Scientist: What surface does this antibody Fv cover on its target, a four helix bundle protein? Here are the sequences.

Target: MAEPVQKTSYKNLIVYQKAKALTTDVLSYFSEHKLPYTKEFLIRQLFRSVSSVGANIAEGYGRHYQGSLRQFFAIARGSSFESDYWLEILQEMGEFDGKIISDFINRNTELSKMLTSLMKKTDVSRQ

Starting Fv: VH: QVQLVQSGAEVKKPGASVKVSCKASGYTFTSYLMHWVRQAPGQGLEWMGYIFPRIGIAKYNEKFKGKATMTSDTSASTAYMELSSLRSDDTAVYYCARLSDDSHGLGYWGQGTTVTVSS VL: DIVMTQSPSTLSASVGDRVTITCKASQSVGRFFAWYQQKPGKAPKLLISDASKLQSGVPSRFSGSGSGTEFTLTISSLQPDDFATYFCQQRSFATITFGQGTKLEIK

The two are predicted to dock like this:
Amino acid sequence: MAEPVQKTSYKNLIVYQKAKALTTDVLSYFSEHKLPYTKEFLIRQLFRSVSSVGANIAEGYGRHYQGSLRQFFAIARGSSFESDYWLEILQEMGEFDGKIISDFINRNTELSKMLTSLMKKTDVSRQ
Amino acid sequence: QVQLVQSGAEVKKPGASVKVSCKASGYTFTSYLMHWVRQAPGQGLEWMGYIFPRIGIAKYNEKFKGKATMTSDTSASTAYMELSSLRSDDTAVYYCARLSDDSHGLGYWGQGTTVTVSS
Amino acid sequence: DIVMTQSPSTLSASVGDRVTITCKASQSVGRFFAWYQQKPGKAPKLLISDASKLQSGVPSRFSGSGSGTEFTLTISSLQPDDFATYFCQQRSFATITFGQGTKLEIK
Repeated sequence: MAEPVQKTSYKNLIVYQKAKALTTDVLSYFSEHKLPYTKEFLIRQLFRSVSSVGANIAEGYGRHYQGSLRQFFAIARGSSFESDYWLEILQEMGEFDGKIISDFINRNTELSKMLTSLMKKTDVSRQ
Repeated sequence: QVQLVQSGAEVKKPGASVKVSCKASGYTFTSYLMHWVRQAPGQGLEWMGYIFPRIGIAKYNEKFKGKATMTSDTSASTAYMELSSLRSDDTAVYYCARLSDDSHGLGYWGQGTTVTVSS
Repeated sequence: DIVMTQSPSTLSASVGDRVTITCKASQSVGRFFAWYQQKPGKAPKLLISDASKLQSGVPSRFSGSGSGTEFTLTISSLQPDDFATYFCQQRSFATITFGQGTKLEIK
């Protein structure tokens, strides 16, 4: 019978905590800033990708069998790369506070680097 | 209920500084930007900027850069706006304001803080 | 950078009149536009957001229309409580700009 302690184990990961904090701050900031209807999809795409980083870390721990953790770290990193793209587009538009967008970009880059490191540790363990 | 309660009226001499507070209640303080708006006597409304309490980063209207400093204390659910090097033309009512829940207008306002700068 | 110009600056009208206040933006603000009412000694009150969305508790005699660069606030049948100053406001992206205000006075 699977034990529920996994609920707390992934919440102790620094990468998870930082991913969740970034998602919260991105949501809070962009709820105040509206684009024309034809451009609103950019914010929606960012919301989906940035929230997916933490969600995929949690899913990897929920599936703890069969080495799936590395697979979900890779999926989370893919979501972080997608977030970088959307943040870069939003930054280049020049319509938002540049210091706040740069903060989001830097924190997202940190997530990508942390996930890469975790994937390397998991990759070595598998072998 | 969302409430924004500001500090009381201030009378200052030219050259002094003043710090206006805006205590928020009835919502998660860190989830919304806090805007500051001024109104000189007999004049219209001027947006001064905002503070993002969760991150601690402010954005200023260019007119008020160097004059205004916006900060917040998340543990006290309070936003602050400090005016430096006061001049007589800084005499105004200063409001804090927050976005409405279901629209993109400023739906919640503090009662205003009158700052008077005179010799 | 966006200048909001209201007209008229002062409007005299009688109870029961239909009044219209116009606001022009120096460049397109889409529908990111609001109207406020302010009475002496009080904070502004949000009436209409997103160009035409009437706020909760605001009487249905108030309406807003427009998009892009030209916006109107209409009061279909003026009531005594409506004598106040009205401000338009744009919120395009990272900045907010208010119009200079329209004082609605009793004739």

Colleague: It covers parts of two helices and their adjoining loops, where acidic side chains lie among hydrophobic ones. All structures and binding outcomes here are computed, not measured. Heavy and light chain residues carry H: and L:, target residues have no prefix, and numbering is sequential along each chain.

Scientist: What happens with H:Lys59 to Glu in CDR-H2, H:Leu99 to Phe in CDR-H3 and L:Phe32 to Tyr in CDR-L1?

Colleague: That variant is predicted to bind more weakly, so the start remains the incumbent, our best design so far. Originally H:Lys59 grazes Asp97, H:Leu99 rests on Glu32, and L:Phe32 lies against Lys34 and Leu35. Glutamate might repel Asp97, but the variant has no reliable pose, and no single swap can be blamed.

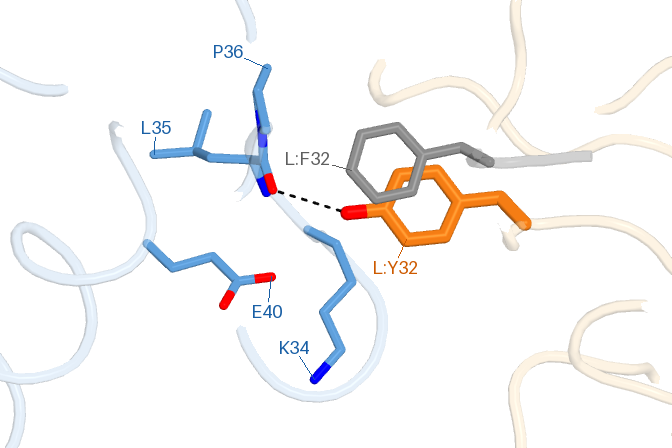
L:Phe32 to Tyr near Lys34, Leu35 and Pro36, with the old side chain gray, the new one orange and target residues blue. Each close-up shows one of several predicted models, with close polar atoms joined by dashes; the description keeps to bonds found in a majority of the models.

Scientist: And H:Tyr50 to Arg, in CDR-H2?

Colleague: Predicted affinity decreases. The tyrosine sits against His33, and with arginine the model cannot place the antibody confidently. A flexible, charged chain may be a poor substitute for that ring.

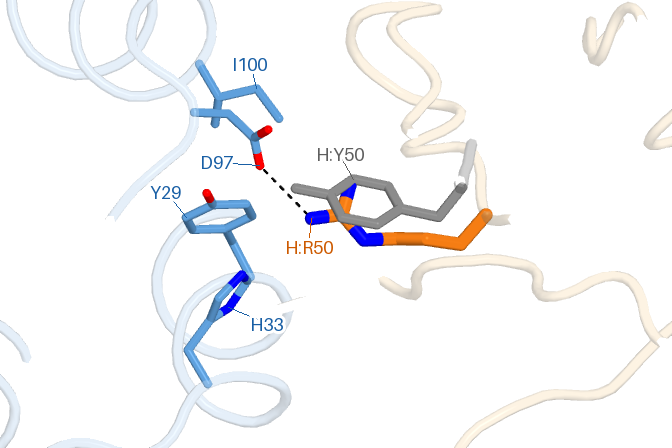
H:Tyr50 to Arg, with Tyr29, His33 and Asp97.

Scientist: What about H:Leu33 to Phe in CDR-H1 with L:Ala94 to Gly in CDR-L3?

Colleague: This is expected to be a weaker binder. H:Leu33 touches Glu32 and hydrogen bonds to it through the backbone, while L:Ala94 only brushes His33 and Glu95. Crowding by phenylalanine or loosening by glycine is plausible, but there is no dependable pose to consult.

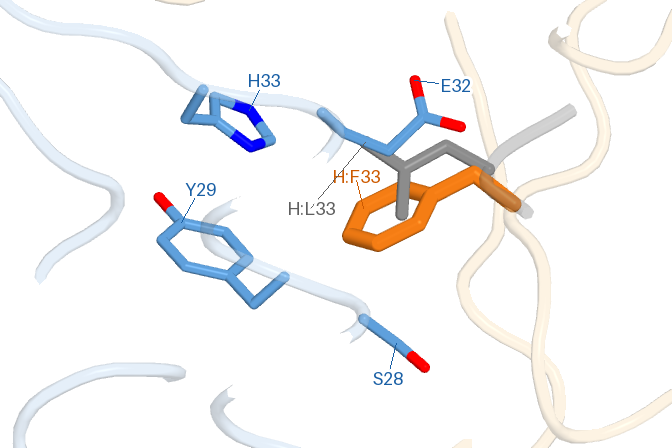
H:Leu33 to Phe, with Ser28, Tyr29, Glu32 and His33.

Scientist: Suppose we combine H:His35 to Lys, in CDR-H1, with H:Tyr50 to Thr?

Colleague: The variant is less likely to bind, by the model, and the start stays. The swaps replace a histidine that hydrogen bonds to Glu32 and the ring that meets His33. Either could matter, and the new arrangement is uncertain.

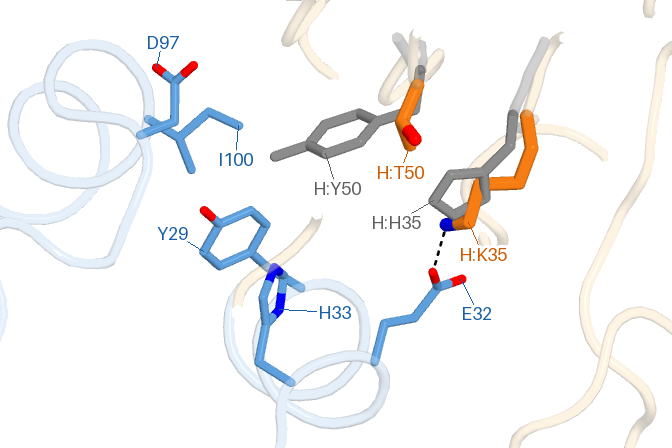
H:His35 to Lys and H:Tyr50 to Thr, with Tyr29, Glu32 and His33.

Scientist: How does L:Phe93 to Asn, in CDR-L3, fare?

Colleague: It is predicted to bind more tightly and becomes the incumbent. Phenylalanine covers Leu35, Pro36 and Glu95, whereas asparagine hardly reaches Glu32 and His33, so local contacts do not explain the gain. Elsewhere H:Tyr50 gains a hydrogen bond to Asp97, H:Arg54 meets Ala21 but nears the like-charged Arg107, and H:Leu33 loses its backbone bond. Perhaps removing the ring lets the antibody settle differently.

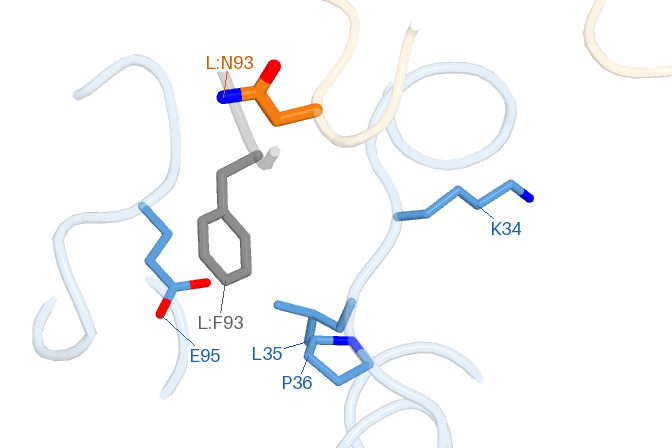
L:Phe93 to Asn, with Leu35, Pro36 and Glu95.

Scientist: What of H:Leu99 to Tyr, together with L:Arg91 to Lys and L:Ala94 to Gln in CDR-L3?

Colleague: Predicted affinity increases, and all three carry forward. H:Tyr99 rests on Glu32 as leucine does. At L:91, a salt bridge with Glu32 gives way to a hydrogen bond to its backbone. The incumbent's L:Ala94 contacts Glu32 and His33, while glutamine lies against Glu95 and Phe96 and bonds to the backbone of both and of Asp97. An amide suits exposed loop backbone, though the credit cannot be divided among the swaps.

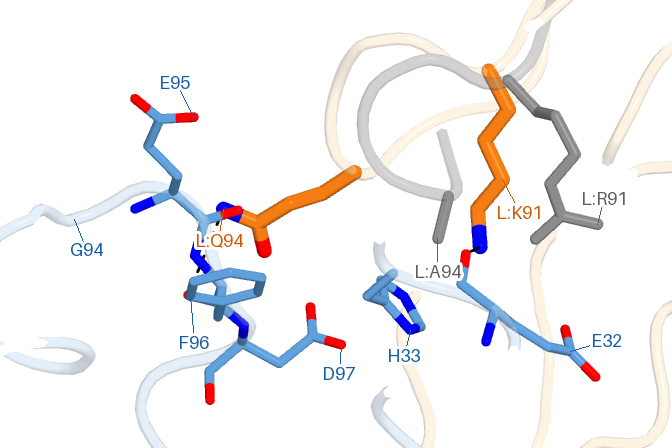
L:Ala94 to Gln and L:Arg91 to Lys near Glu32, Glu95, Phe96 and Asp97, with the old binder laid onto the new pose.

Scientist: And H:Ile55 to Glu, in CDR-H2?

Colleague: It is expected to be a much weaker binder, so isoleucine stays. That residue leans on Asp103 and Phe104, and the variant yields no trustworthy pose. Glutamate would probably sacrifice hydrophobic contact while putting negative charge beside an aspartate.

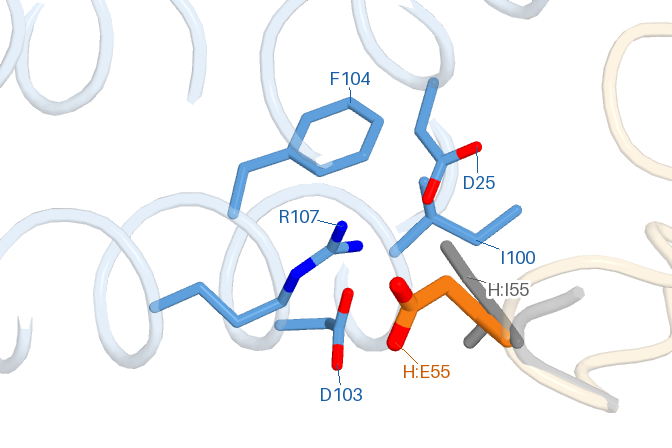
H:Ile55 to Glu near Asp103 and Phe104, with the variant laid onto the earlier design's pose.

Scientist: What does L:Gln94 to Asp do?

Colleague: Predicted affinity decreases, and the incumbent holds. Aspartate keeps the Phe96 contact and the bond to the Asp97 backbone, but loses Glu95 and the bond to the Phe96 backbone. New hydrogen bonds, from aspartate to His33 and from H:Tyr50 to Tyr29, apparently do not compensate. A short, negative side chain may suit this acidic loop less well.

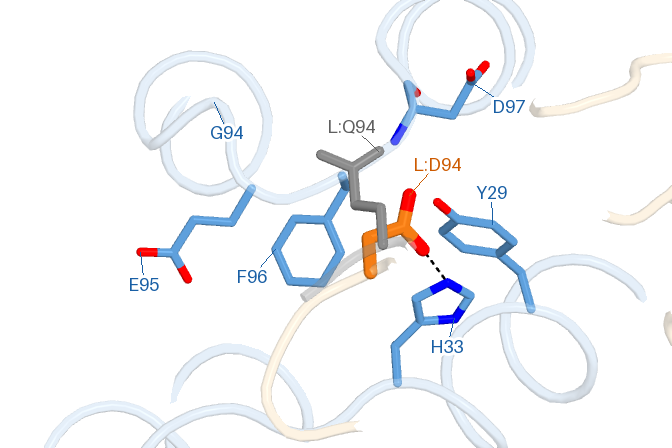
L:Gln94 to Asp, with His33, Glu95, Phe96 and Asp97.

Scientist: How about H:Arg54 to Tyr, in CDR-H2?

Colleague: By the model, that variant is far less likely to bind, and it is dropped. Arginine lies against Asp25 and forms a salt bridge that tyrosine cannot make. No convincing pose emerges, but the result suggests that this pairing outweighs any repulsion from Arg107.

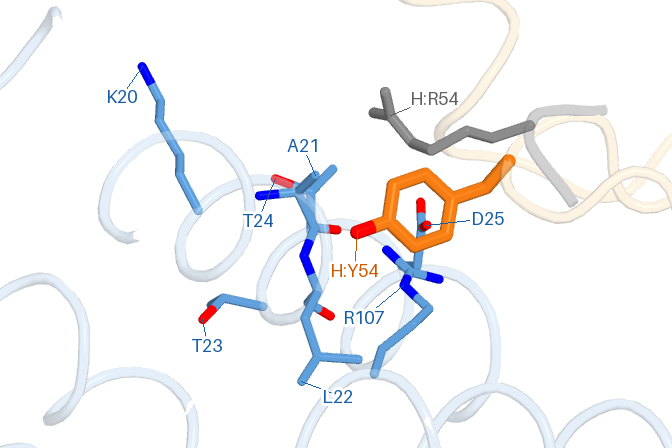
H:Arg54 to Tyr near Ala21, Asp25 and Arg107, with the variant laid onto the earlier design's pose.

Scientist: And H:Ser31 to Ile, in CDR-H1?

Colleague: Predicted affinity is about unchanged, so serine stays. Both residues bond to Ser28 through their backbone, which needs no particular side chain. Isoleucine adds contact with Thr24, while H:Phe52 loses Ile100 and Phe104, possibly an even trade.

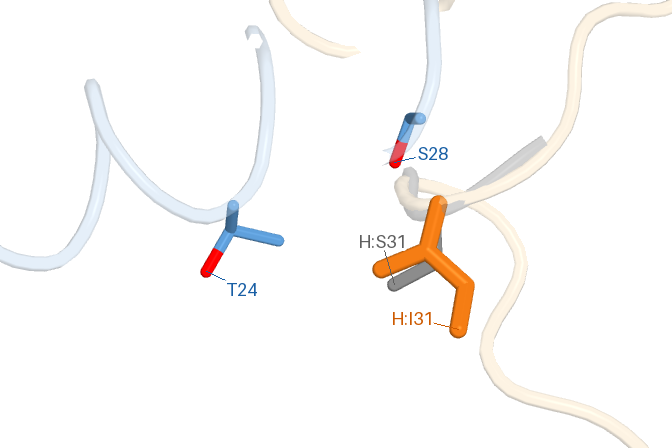
H:Ser31 to Ile, with Thr24 and Ser28.

Scientist: What comes of L:Gly30 to His, in CDR-L1?

Colleague: This is expected to be a stronger binder, and it takes over as incumbent. Glycine has no consistent partner, whereas histidine lies against Pro36, and aromatic rings often pair well with proline. L:Phe32 also gains Pro36, L:Lys91 meets His33 and H:Ile55 meets Asp25. H:Arg54 is no longer close to Arg107, although H:Phe52 loses Ile100 and Phe104. The benefit may therefore extend beyond the new ring.

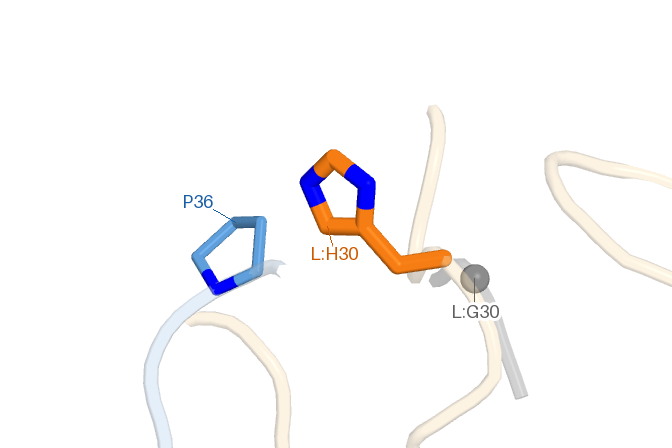
L:Gly30 to His, with Pro36.

Scientist: Suppose we pair H:Tyr99 to Arg with L:Gln94 to Asp?

Colleague: The pair is predicted to bind about as tightly as the incumbent, and neither swap is kept. Where tyrosine simply touches Glu32, arginine adds a salt bridge and bonds to the backbone of the target's Ser31. Glutamine rests on Glu95 and Phe96, while aspartate hydrogen bonds to His33 and the loop backbone but sits near the charge of Asp97. Among other shifts, H:Tyr50 exchanges His33 for Tyr29. The gains and costs seem to cancel.

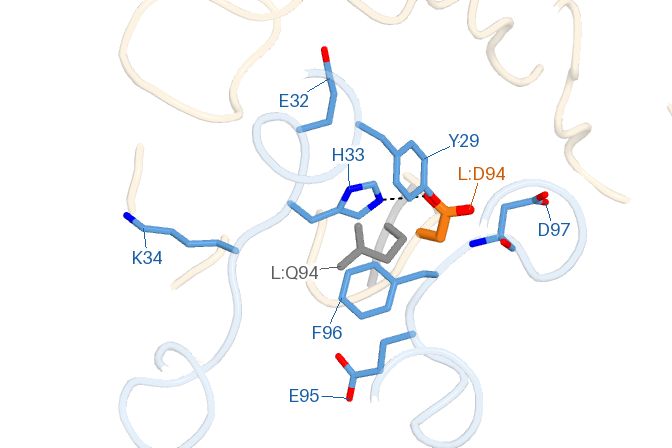
L:Gln94 to Asp, with Tyr29, His33, Glu95, Phe96 and Asp97.

Scientist: What about L:Lys91 to Arg with L:Gln94 to Leu?

Colleague: The model makes this variant more likely to bind, and both swaps carry forward. Arginine keeps lysine's bond to the Glu32 backbone and its His33 contact, trading the incumbent's salt bridge with Glu32 for a hydrogen bond to His33. Leucine covers Glu95 and Phe96 as glutamine does, which suggests that a polar tip is unnecessary there. L:Asn93 now touches His33 and Phe96 and bonds to the Lys34 backbone, while H:Ile55 loses Asp103. CDR-L3 may fit better as a whole, but neither swap is tested alone.

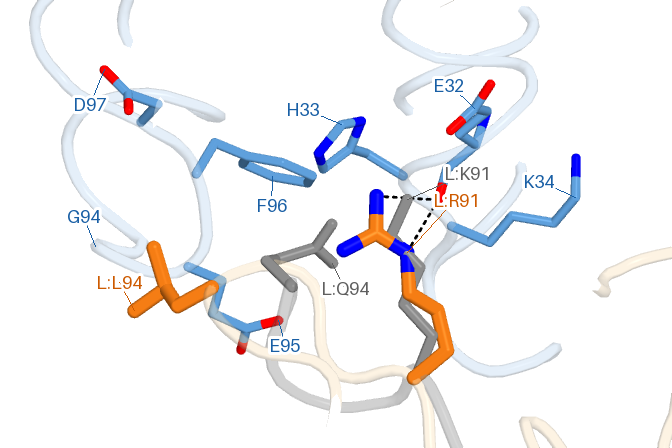
L:Lys91 to Arg and L:Gln94 to Leu, with Glu32, His33, Glu95 and Phe96.

Scientist: And H:Tyr99 to Arg by itself?

Colleague: It is predicted to bind more weakly, so tyrosine remains. Arginine again adds a salt bridge with Glu32 and touches the target's Ser31, but H:Tyr50 loses its hold on His33, and L:Arg91 loses its hydrogen bond to that residue. The charge pair seems not to repay the disturbance around His33.

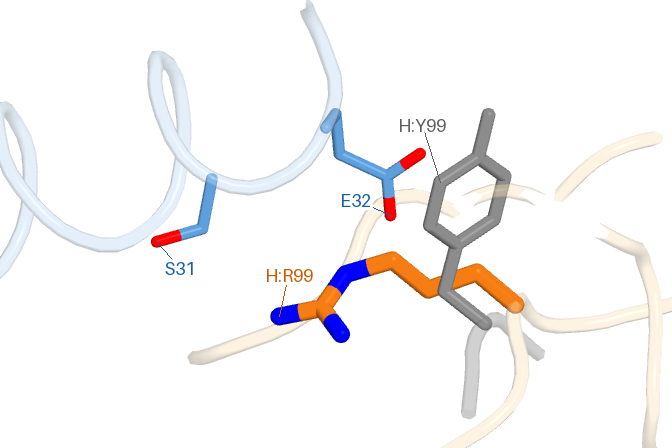
H:Tyr99 to Arg, with the target's Ser31 and Glu32.

Scientist: How does H:His35 to Leu fare?

Colleague: Predicted affinity decreases sharply, and histidine stays. Leucine's side chain cannot supply the hydrogen bond to Glu32, and the model finds no secure placement. The earlier lysine variant also fits a preference for histidine, though it carries a second swap.

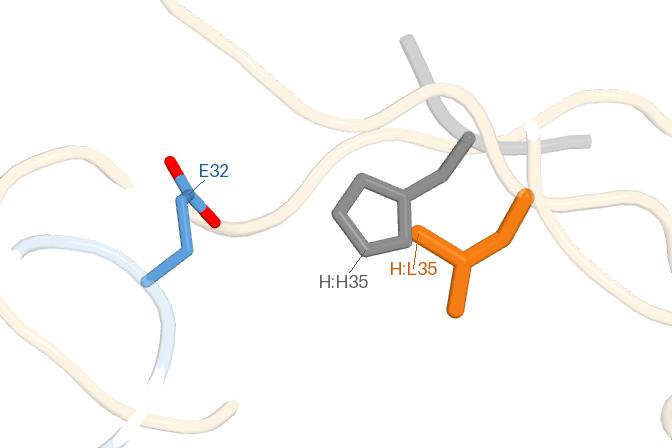
H:His35 to Leu, with Glu32.

Scientist: Which design ranks highest overall?

Colleague: The one that differs from the start by H:Leu99 to Tyr, L:Gly30 to His, L:Phe93 to Asn and L:Ala94 to Leu. It is predicted to bind far more tightly than the start, with a confidently modelled interface.

Its sequence is: VH: QVQLVQSGAEVKKPGASVKVSCKASGYTFTSYLMHWVRQAPGQGLEWMGYIFPRIGIAKYNEKFKGKATMTSDTSASTAYMELSSLRSDDTAVYYCARYSDDSHGLGYWGQGTTVTVSS VL: DIVMTQSPSTLSASVGDRVTITCKASQSVHRFFAWYQQKPGKAPKLLISDASKLQSGVPSRFSGSGSGTEFTLTISSLQPDDFATYFCQQRSNLTITFGQGTKLEIK

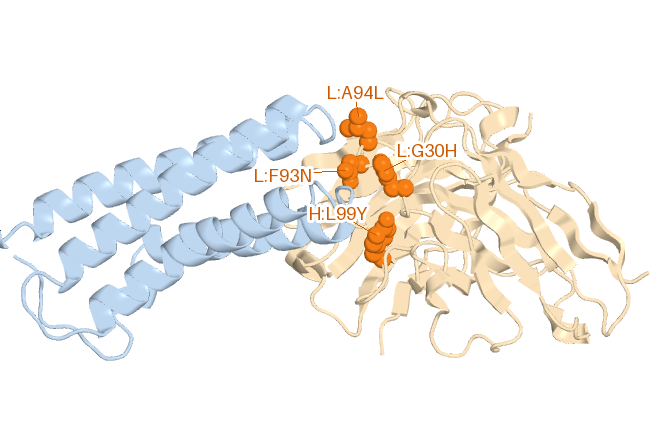
The whole final complex, with the target pale blue, the binder pale orange and side chains that differ from the start as orange spheres.

Scientist: So what does this target want from a binder?

Colleague: The predictions favor surrounding Glu32 and His33 with hydrogen bonding partners and rings: H:His35, H:Tyr50, H:Tyr99 and L:Arg91. Along the helices, they favor a positive H:Arg54 against Asp25 and a hydrophobic H:Ile55 against Phe104. H:Phe52 and H:Ile57 add contact there, but are untested. Over the loops, they favor a ring at L:30 for Pro36, a small polar residue at L:93, and an uncharged side chain at L:94 that reaches Glu95 and Phe96.

The largest predicted losses come from replacing H:His35 with leucine, H:Arg54 with tyrosine or H:Ile55 with glutamate. The model also argues against placing acids beside this surface's own, and against adding a salt bridge at the expense of the contacts around His33.